# Side-chain changes in a nanobody against an EthD domain protein

The target is an EthD domain-containing protein from Actinomycetes.

Target sequence: MAEAADHYLWLVQLDIPEELEAEFNHIYDTEHAPAIAKVPGVIEVQRYVLETPVAGMQKYATTYRVTSPDLPQTPAWIAASAKGQWKTKISPHVVNARLSMFRAMP

Starting nanobody, numbered sequentially along the chain: ELQLVESGGGLVQAGGSLTVSCAASGRPLSSYQMGWSRQAPGKERELVAVIAISGSALYADTVKGRFTISRDNAKNTLYLQMNSLKPEDTAMYYCAAILWRGGYMWYWGQGTQVTVSG

Predicted starting complex, target first:
Amino acid sequence: MAEAADHYLWLVQLDIPEELEAEFNHIYDTEHAPAIAKVPGVIEVQRYVLETPVAGMQKYATTYRVTSPDLPQTPAWIAASAKGQWKTKISPHVVNARLSMFRAMP
Amino acid sequence: ELQLVESGGGLVQAGGSLTVSCAASGRPLSSYQMGWSRQAPGKERELVAVIAISGSALYADTVKGRFTISRDNAKNTLYLQMNSLKPEDTAMYYCAAILWRGGYMWYWGQGTQVTVSG
């Protein structure tokens, strides 16, 4: 495992229509996150659901701890993230997405 | 509507070099993350190079050090310079505009054939 001091946090926040939530969570947990977790340079993947509703805030978040700020734009990541049922069943319905890259502070 | 047309493929000897081009129309390609993919017979399509909107280039390990992606925004054209070509590089090469909408999506041109002999 790479040392925490030299890493970044890729934060993905998004919403999905309520009627698709069960399928979204299932595909995310069983296909999408595992595929991305195998990309060299991914240290950790953790999914979150918003605990306390806040107006305008997305309900779901995923953090990816990564060794390089470029990693989500690499061919390996793009290919892994496009695999399986996510591309056909989930991606067209995702809304309010925000994507942010943070550098770990010492 | 973004349209992509690849050209410049052909037959080349192993160890040689070749540049393939992708002419974009309808939209400025500078507004997109762009890439090159390839598909050899009987194999899955493989994304080999991407260039970010910022201009940073990133490569698959199989081509790193041999291929260079670039673009000329004034000509609305994307390039892939391929050096030290190997028979394994033989494939149909496709230009791609890469979008993120809940996941990565991309549009393809019709492709240009690169054949590496010897």

All structures and changes in binding described here come from a model's assessment of each variant's interface, not from measurement.

Variant 1. With the starting nanobody as the template, the changes are tyrosine 59 to phenylalanine in CDR2 and tyrosine 104 to phenylalanine in CDR3. Tyr59 only grazes target Pro75, while Tyr104 rests on target Trp77 and Ile78 and hydrogen-bonds to the backbone of Pro72. Predicted affinity decreases, and the model cannot place the nanobody reliably. Phenylalanine lacks the hydroxyl needed for the Pro72 bond, a plausible cost, though either change could contribute.

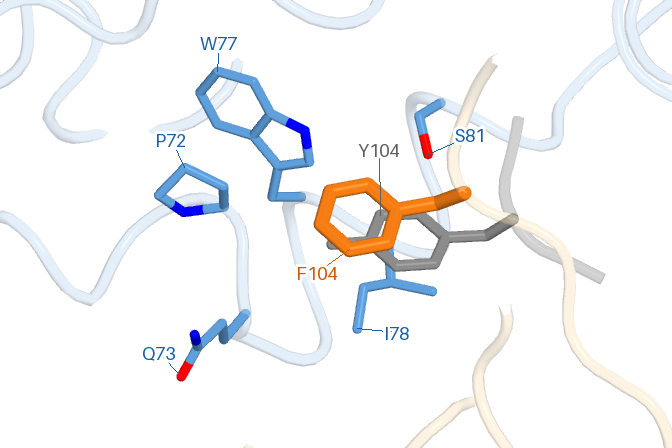
Tyrosine 104 to phenylalanine near target Pro72, Trp77 and Ile78, with the old side chain gray, the new one orange and target residues blue. Each close-up shows one of several predicted models, with close polar atoms joined by dashes; the text goes by what most predictions agree on, which may be fewer bonds.

Variant 2. Two CDR3 changes come together: glycine 102 to serine and tryptophan 106 to phenylalanine. The Gly102 backbone hydrogen-bonds to target Trp86, and Trp106 lies against target Ile78 and Ala82. The variant scores far below the template and has no dependable binding geometry. The loop may need glycine's flexibility at 102, but the pair does not isolate that effect.

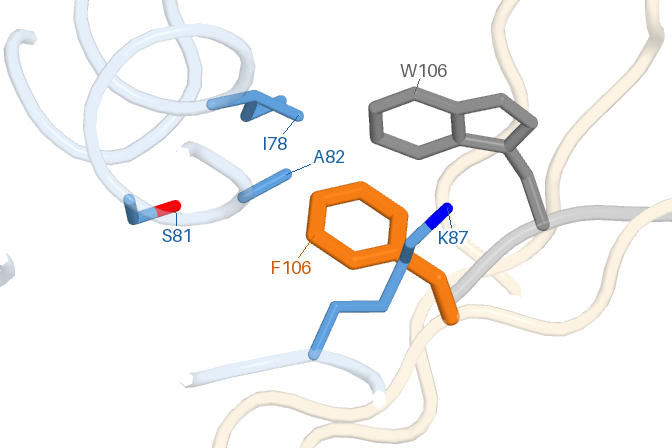
Tryptophan 106 to phenylalanine, with target Ile78, Ser81, Ala82 and Lys87.

Variant 3. This variant changes tyrosine 59 to valine, at the edge of target Pro75, and isoleucine 98 to tryptophan, where CDR3 meets target Ile78. Predicted affinity decreases sharply, leaving the new contacts uncertain. A bulky indole may crowd Ile78, and losing the ring at 59 may also matter.

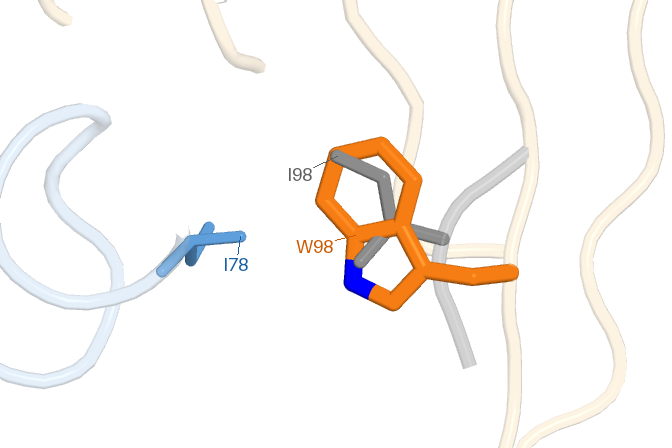
Isoleucine 98 to tryptophan beside target Ile78, overlaid on the template's pose.

Variant 4. Changing tyrosine 104 to glutamate replaces the side chain that contacts target Pro72, Trp77 and Ile78. The result is far below the template, with no trustworthy model of the complex. A carboxylate is costly to remove from water and probably suits this nonpolar patch poorly.

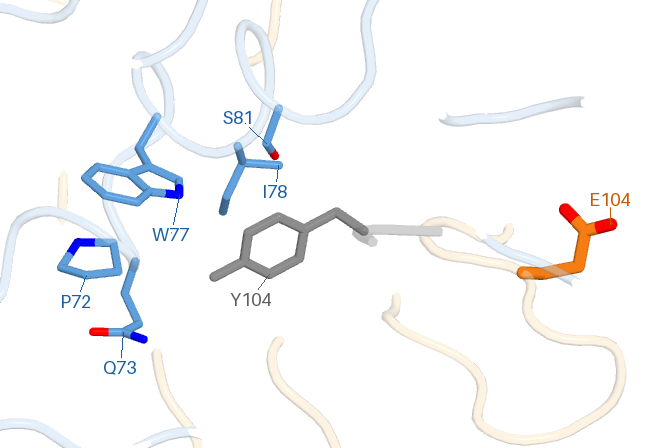
Tyrosine 104 to glutamate on the template's pose, near target Pro72, Trp77 and Ile78.

Variant 5. The only change is tyrosine 59 to arginine, at a position that just brushes target Pro75. There is a large decrease in predicted affinity, and the nanobody's placement becomes uncertain. So marginal a contact does not explain the loss.

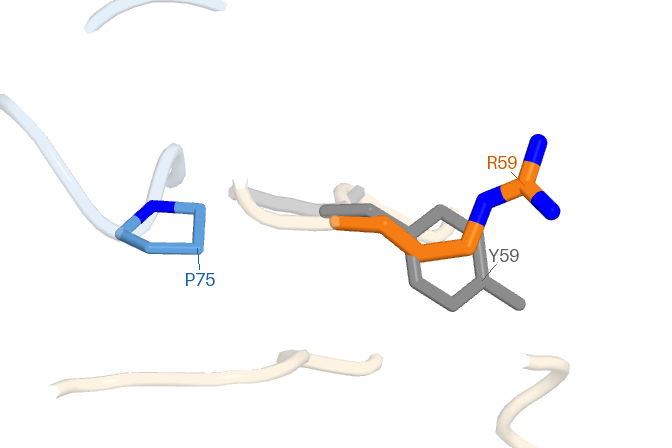
Tyrosine 59 to arginine near target Pro75, overlaid on the template's pose.

Variant 6. Neighboring residues change, glycine 103 to alanine and tyrosine 104 to valine. Gly103 lightly contacts target Trp86 and Ser91, while Tyr104 spans target Pro72, Trp77 and Ile78. This pair scores far below the template and yields no reliable arrangement. Valine cannot supply tyrosine's hydrogen bond, and an added methyl at 103 may strain the loop.

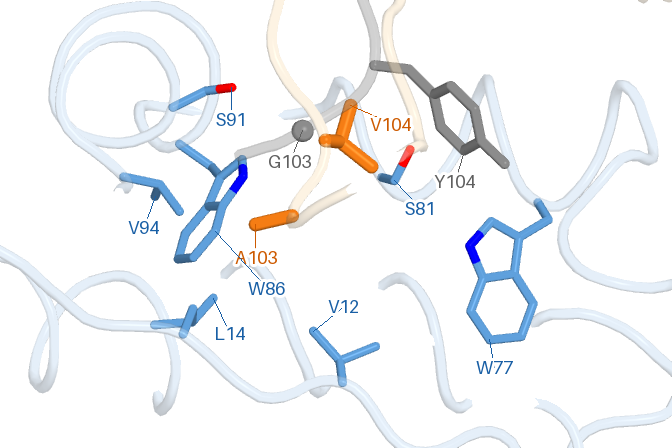
Tyrosine 104 to valine and glycine 103 to alanine, near target Trp77, Trp86 and Ser91.

Variant 7. Changing tyrosine 104 to isoleucine removes the ring that lies on target Trp77 and Ile78, along with the hydroxyl that reaches Pro72. Predicted affinity decreases, though less than with glutamate. The new contacts are unresolved, but nonpolar character alone seems insufficient here.

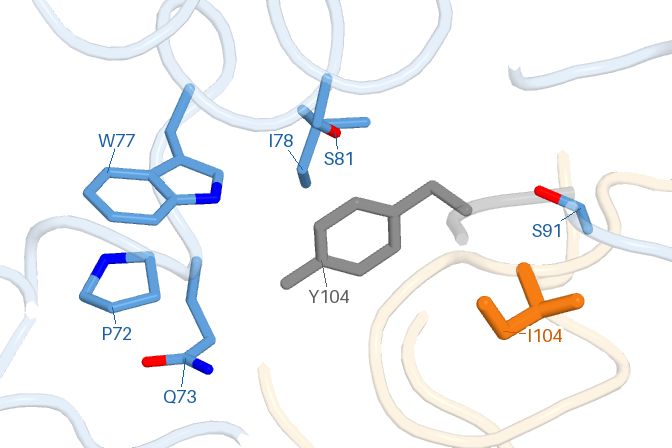
Tyrosine 104 to isoleucine on the template's pose, with target Pro72, Trp77 and Ile78.

Variant 8. In CDR1, the change is glutamine 33 to isoleucine. Gln33 leans on target Gln73 and hydrogen-bonds to its backbone. Predicted affinity increases greatly, and this variant becomes the template. Ile33 keeps the packing without the hydrogen bond, while two CDR2 residues now engage the same target glutamine: Ala52 through packing and Ile53 through a backbone hydrogen bond. A compact nonpolar side chain may let the neighboring loop settle closer, repaying the lost bond.

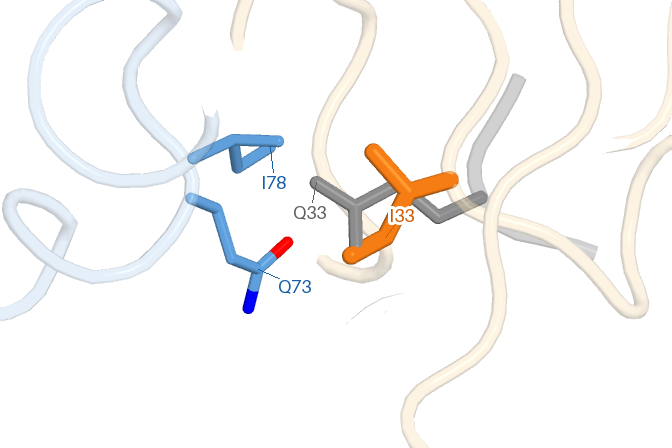
Glutamine 33 to isoleucine, with target Gln73 and Ile78.

Variant 9. The change is serine 56 to aspartate, where CDR2 makes glancing contact with target Asp70. The variant scores far below the new template, and its binding geometry is unclear. Repulsion between two nearby carboxylates is a likely reason.

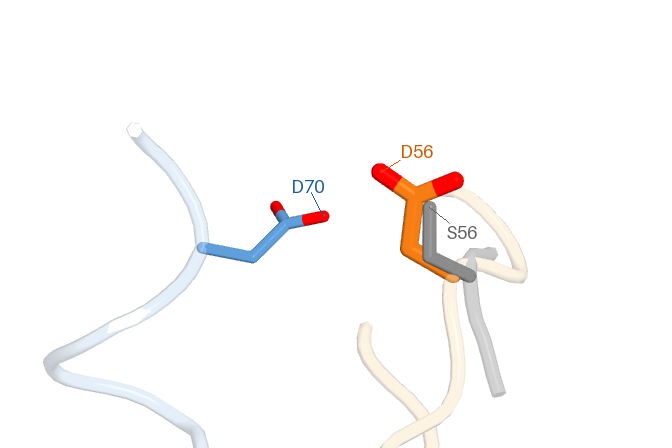
Serine 56 to aspartate beside target Asp70, overlaid on the template's pose.

Variant 10. Changing glycine 103 to lysine alters a residue whose backbone, in this template, hydrogen-bonds to target Ser91. Predicted affinity decreases steeply, and no convincing pose emerges. With the main chain so near the target, there may be little room for a side chain.

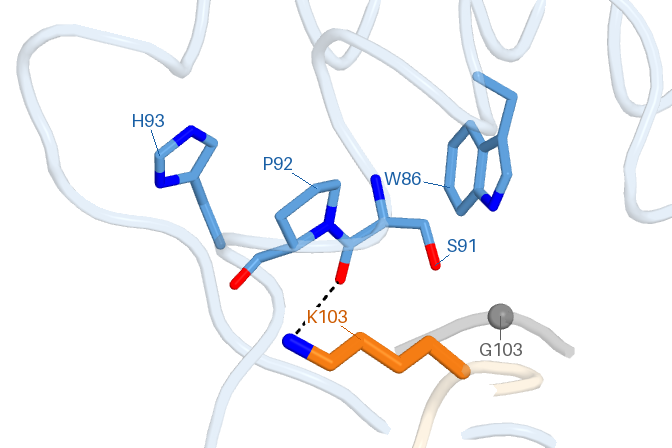
Glycine 103 to lysine, with target Trp86, Ser91, Pro92 and His93.

Variant 11. Here the change is tryptophan 106 to serine, replacing a ring that rests on target Ile78. It scores far below the template, without a dependable placement. Small, polar serine probably cannot cover that hydrophobic side chain.

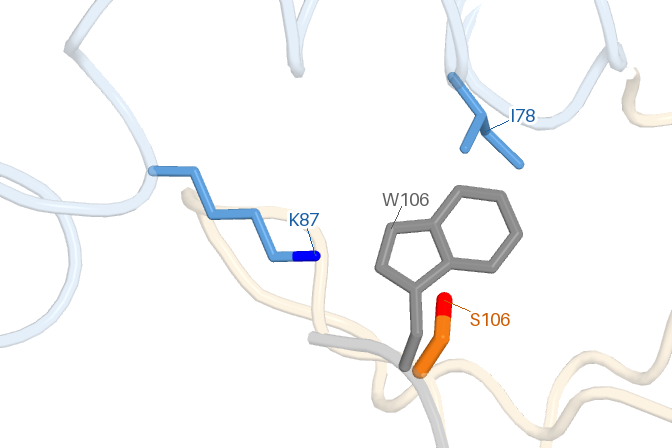
Tryptophan 106 to serine on the template's pose, near target Ile78 and Lys87.

Variant 12. Changing isoleucine 33 to threonine alters the side chain lying against target Gln73. A large decrease in predicted affinity follows, and the contacts cannot be assigned with confidence. Threonine shares isoleucine's branching but is smaller and more polar, which suggests that nonpolar bulk matters here.

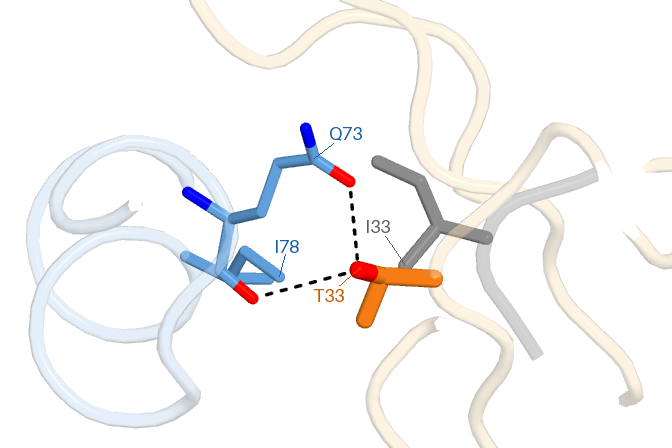
Isoleucine 33 to threonine, with target Gln73 and Ile78.

Variant 13. This variant combines methionine 105 to aspartate with tryptophan 106 to phenylalanine. Met105 has no consistent target partner, and Trp106 sits on target Ile78. The pair scores above the template, and both changes are carried forward. Phe106 preserves the Ile78 contact, while Asp105 just reaches target Lys87. A smaller ring seems sufficient, and the opposite charges may help, though neither change can be credited alone. Tolerance of Phe106 here also points toward Ser102 as the problem in variant 2.

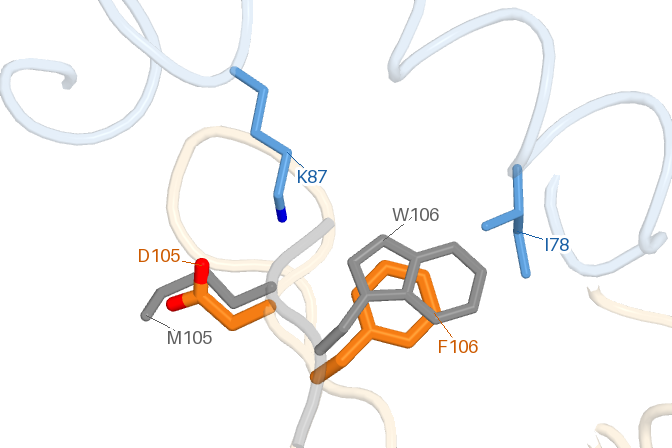
Tryptophan 106 to phenylalanine and methionine 105 to aspartate, with target Ile78 and Lys87.

Variant 14. The changes are isoleucine 33 to asparagine and glycine 103 to proline. Ile33 presses against target Gln73, and Gly103 now only skims target Trp86 and Ser91. Predicted affinity decreases greatly, with no well-defined complex. Asparagine gives up nonpolar surface, while proline restricts the backbone and removes its amide hydrogen; either could be responsible.

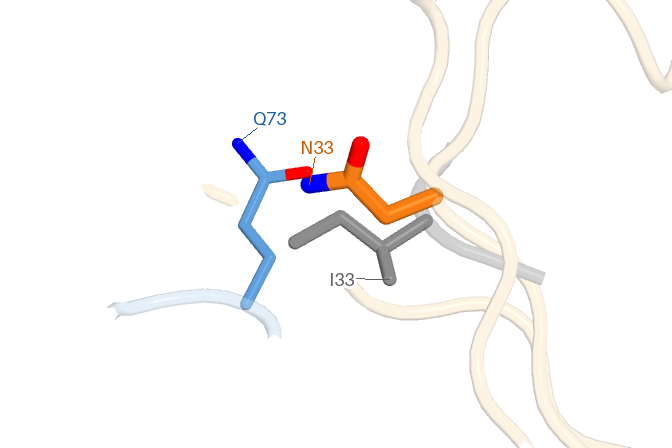
Isoleucine 33 to asparagine beside target Gln73, overlaid on the template's pose.

Variant 15. Changing leucine 99 to phenylalanine affects a CDR3 residue with no persistent target contact. Predicted affinity increases, making this the template. Phe99 has no steady partner either, but binder Ile98 regains its packing against target Ile78, and binder Asp105 forms a salt bridge with target Lys87. The benefit appears indirect, perhaps because the ring supports a loop shape that positions those residues better.

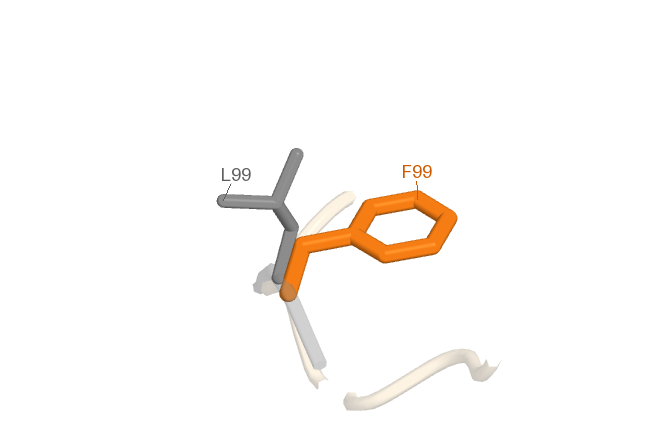
Leucine 99 to phenylalanine, with no target residue close enough to be drawn.

Variant 16. This variant pairs serine 56 to lysine with glycine 102 to asparagine. Ser56 now hydrogen-bonds to target Asp70, and the Gly102 backbone to target Trp86. It scores far below the template. Lys56 forms a salt bridge with Asp70, while Asn102 bonds through its backbone to target Ser91, packs against target Val94 and hydrogen-bonds to that valine's backbone. However, the Trp86 bond disappears, and binder Trp100 loses contact with target Ala97. A displaced CDR3 may cost more than the new bonds return, although Lys56 could share the blame.

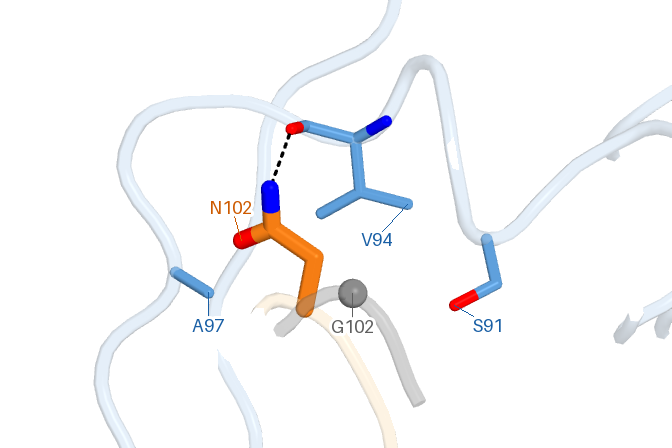
Glycine 102 to asparagine, with target Ser91, Val94 and Ala97.

Variant 17. The change is isoleucine 33 to serine, again at the packing contact with target Gln73. Predicted affinity decreases. Ser33 hydrogen-bonds to Gln73, but the Ala52 packing and Ile53 backbone bond to that residue vanish, as does the contact between binder Phe106 and target Ala82. As with glutamine at 33, a local hydrogen bond seems worth less than the wider fit that isoleucine supports.

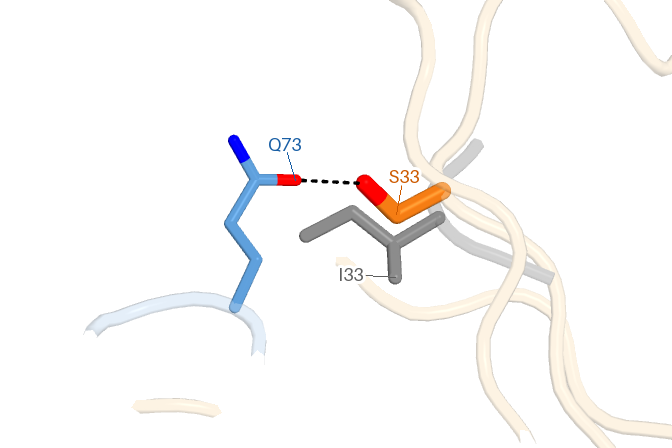
Isoleucine 33 to serine beside target Gln73.

The best design overall is variant 15, which scores far above the start and has a confidently modelled interface. It carries glutamine 33 to isoleucine, leucine 99 to phenylalanine, methionine 105 to aspartate and tryptophan 106 to phenylalanine.

Final sequence: ELQLVESGGGLVQAGGSLTVSCAASGRPLSSYIMGWSRQAPGKERELVAVIAISGSALYADTVKGRFTISRDNAKNTLYLQMNSLKPEDTAMYYCAAIFWRGGYDFYWGQGTQVTVSG

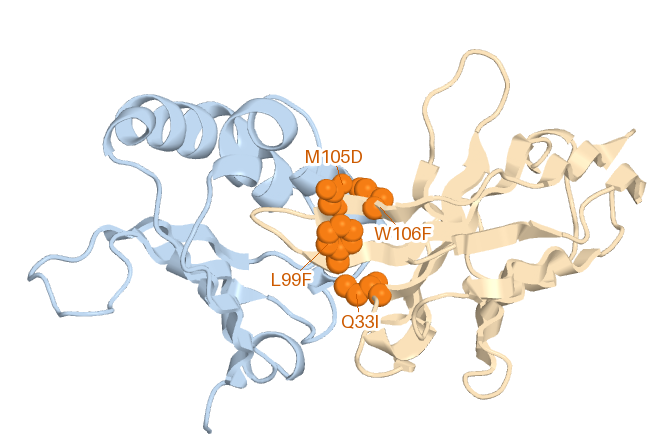
The final complex, with the target pale blue, the nanobody pale orange and side chains that differ from the start as orange spheres.

The predictions favor a binder that covers the target's helical patch at Pro75, Ile78 and Ala82 with hydrophobic side chains, here Leu47, Val50, Ile98, Tyr104 and Phe106. Tyrosine is preferred at 104, where it also bonds to the backbone of target Pro72, and an aromatic ring suits 106. At target Gln73, they favor nonpolar Ile33 alongside Ala52 and Ile53, with Leu58 packing nearby. Binder Trp100 extends the interface to target Ala97 and Leu99.

Around this packing, the favored design offers Ser54 and Ser56 to target Asp70, and Asp105 to target Lys87. It keeps glycines at 102 and 103, tyrosine at 59 and phenylalanine at 99, the last two despite little or no direct contact. The predictions argue against polar residues at 33, acids at 56 or 104, arginine at 59 and serine at 106. They also disfavor lysine at 103 and, less certainly because the changes come in pairs, other replacements of the two glycines or extra bulk at 98.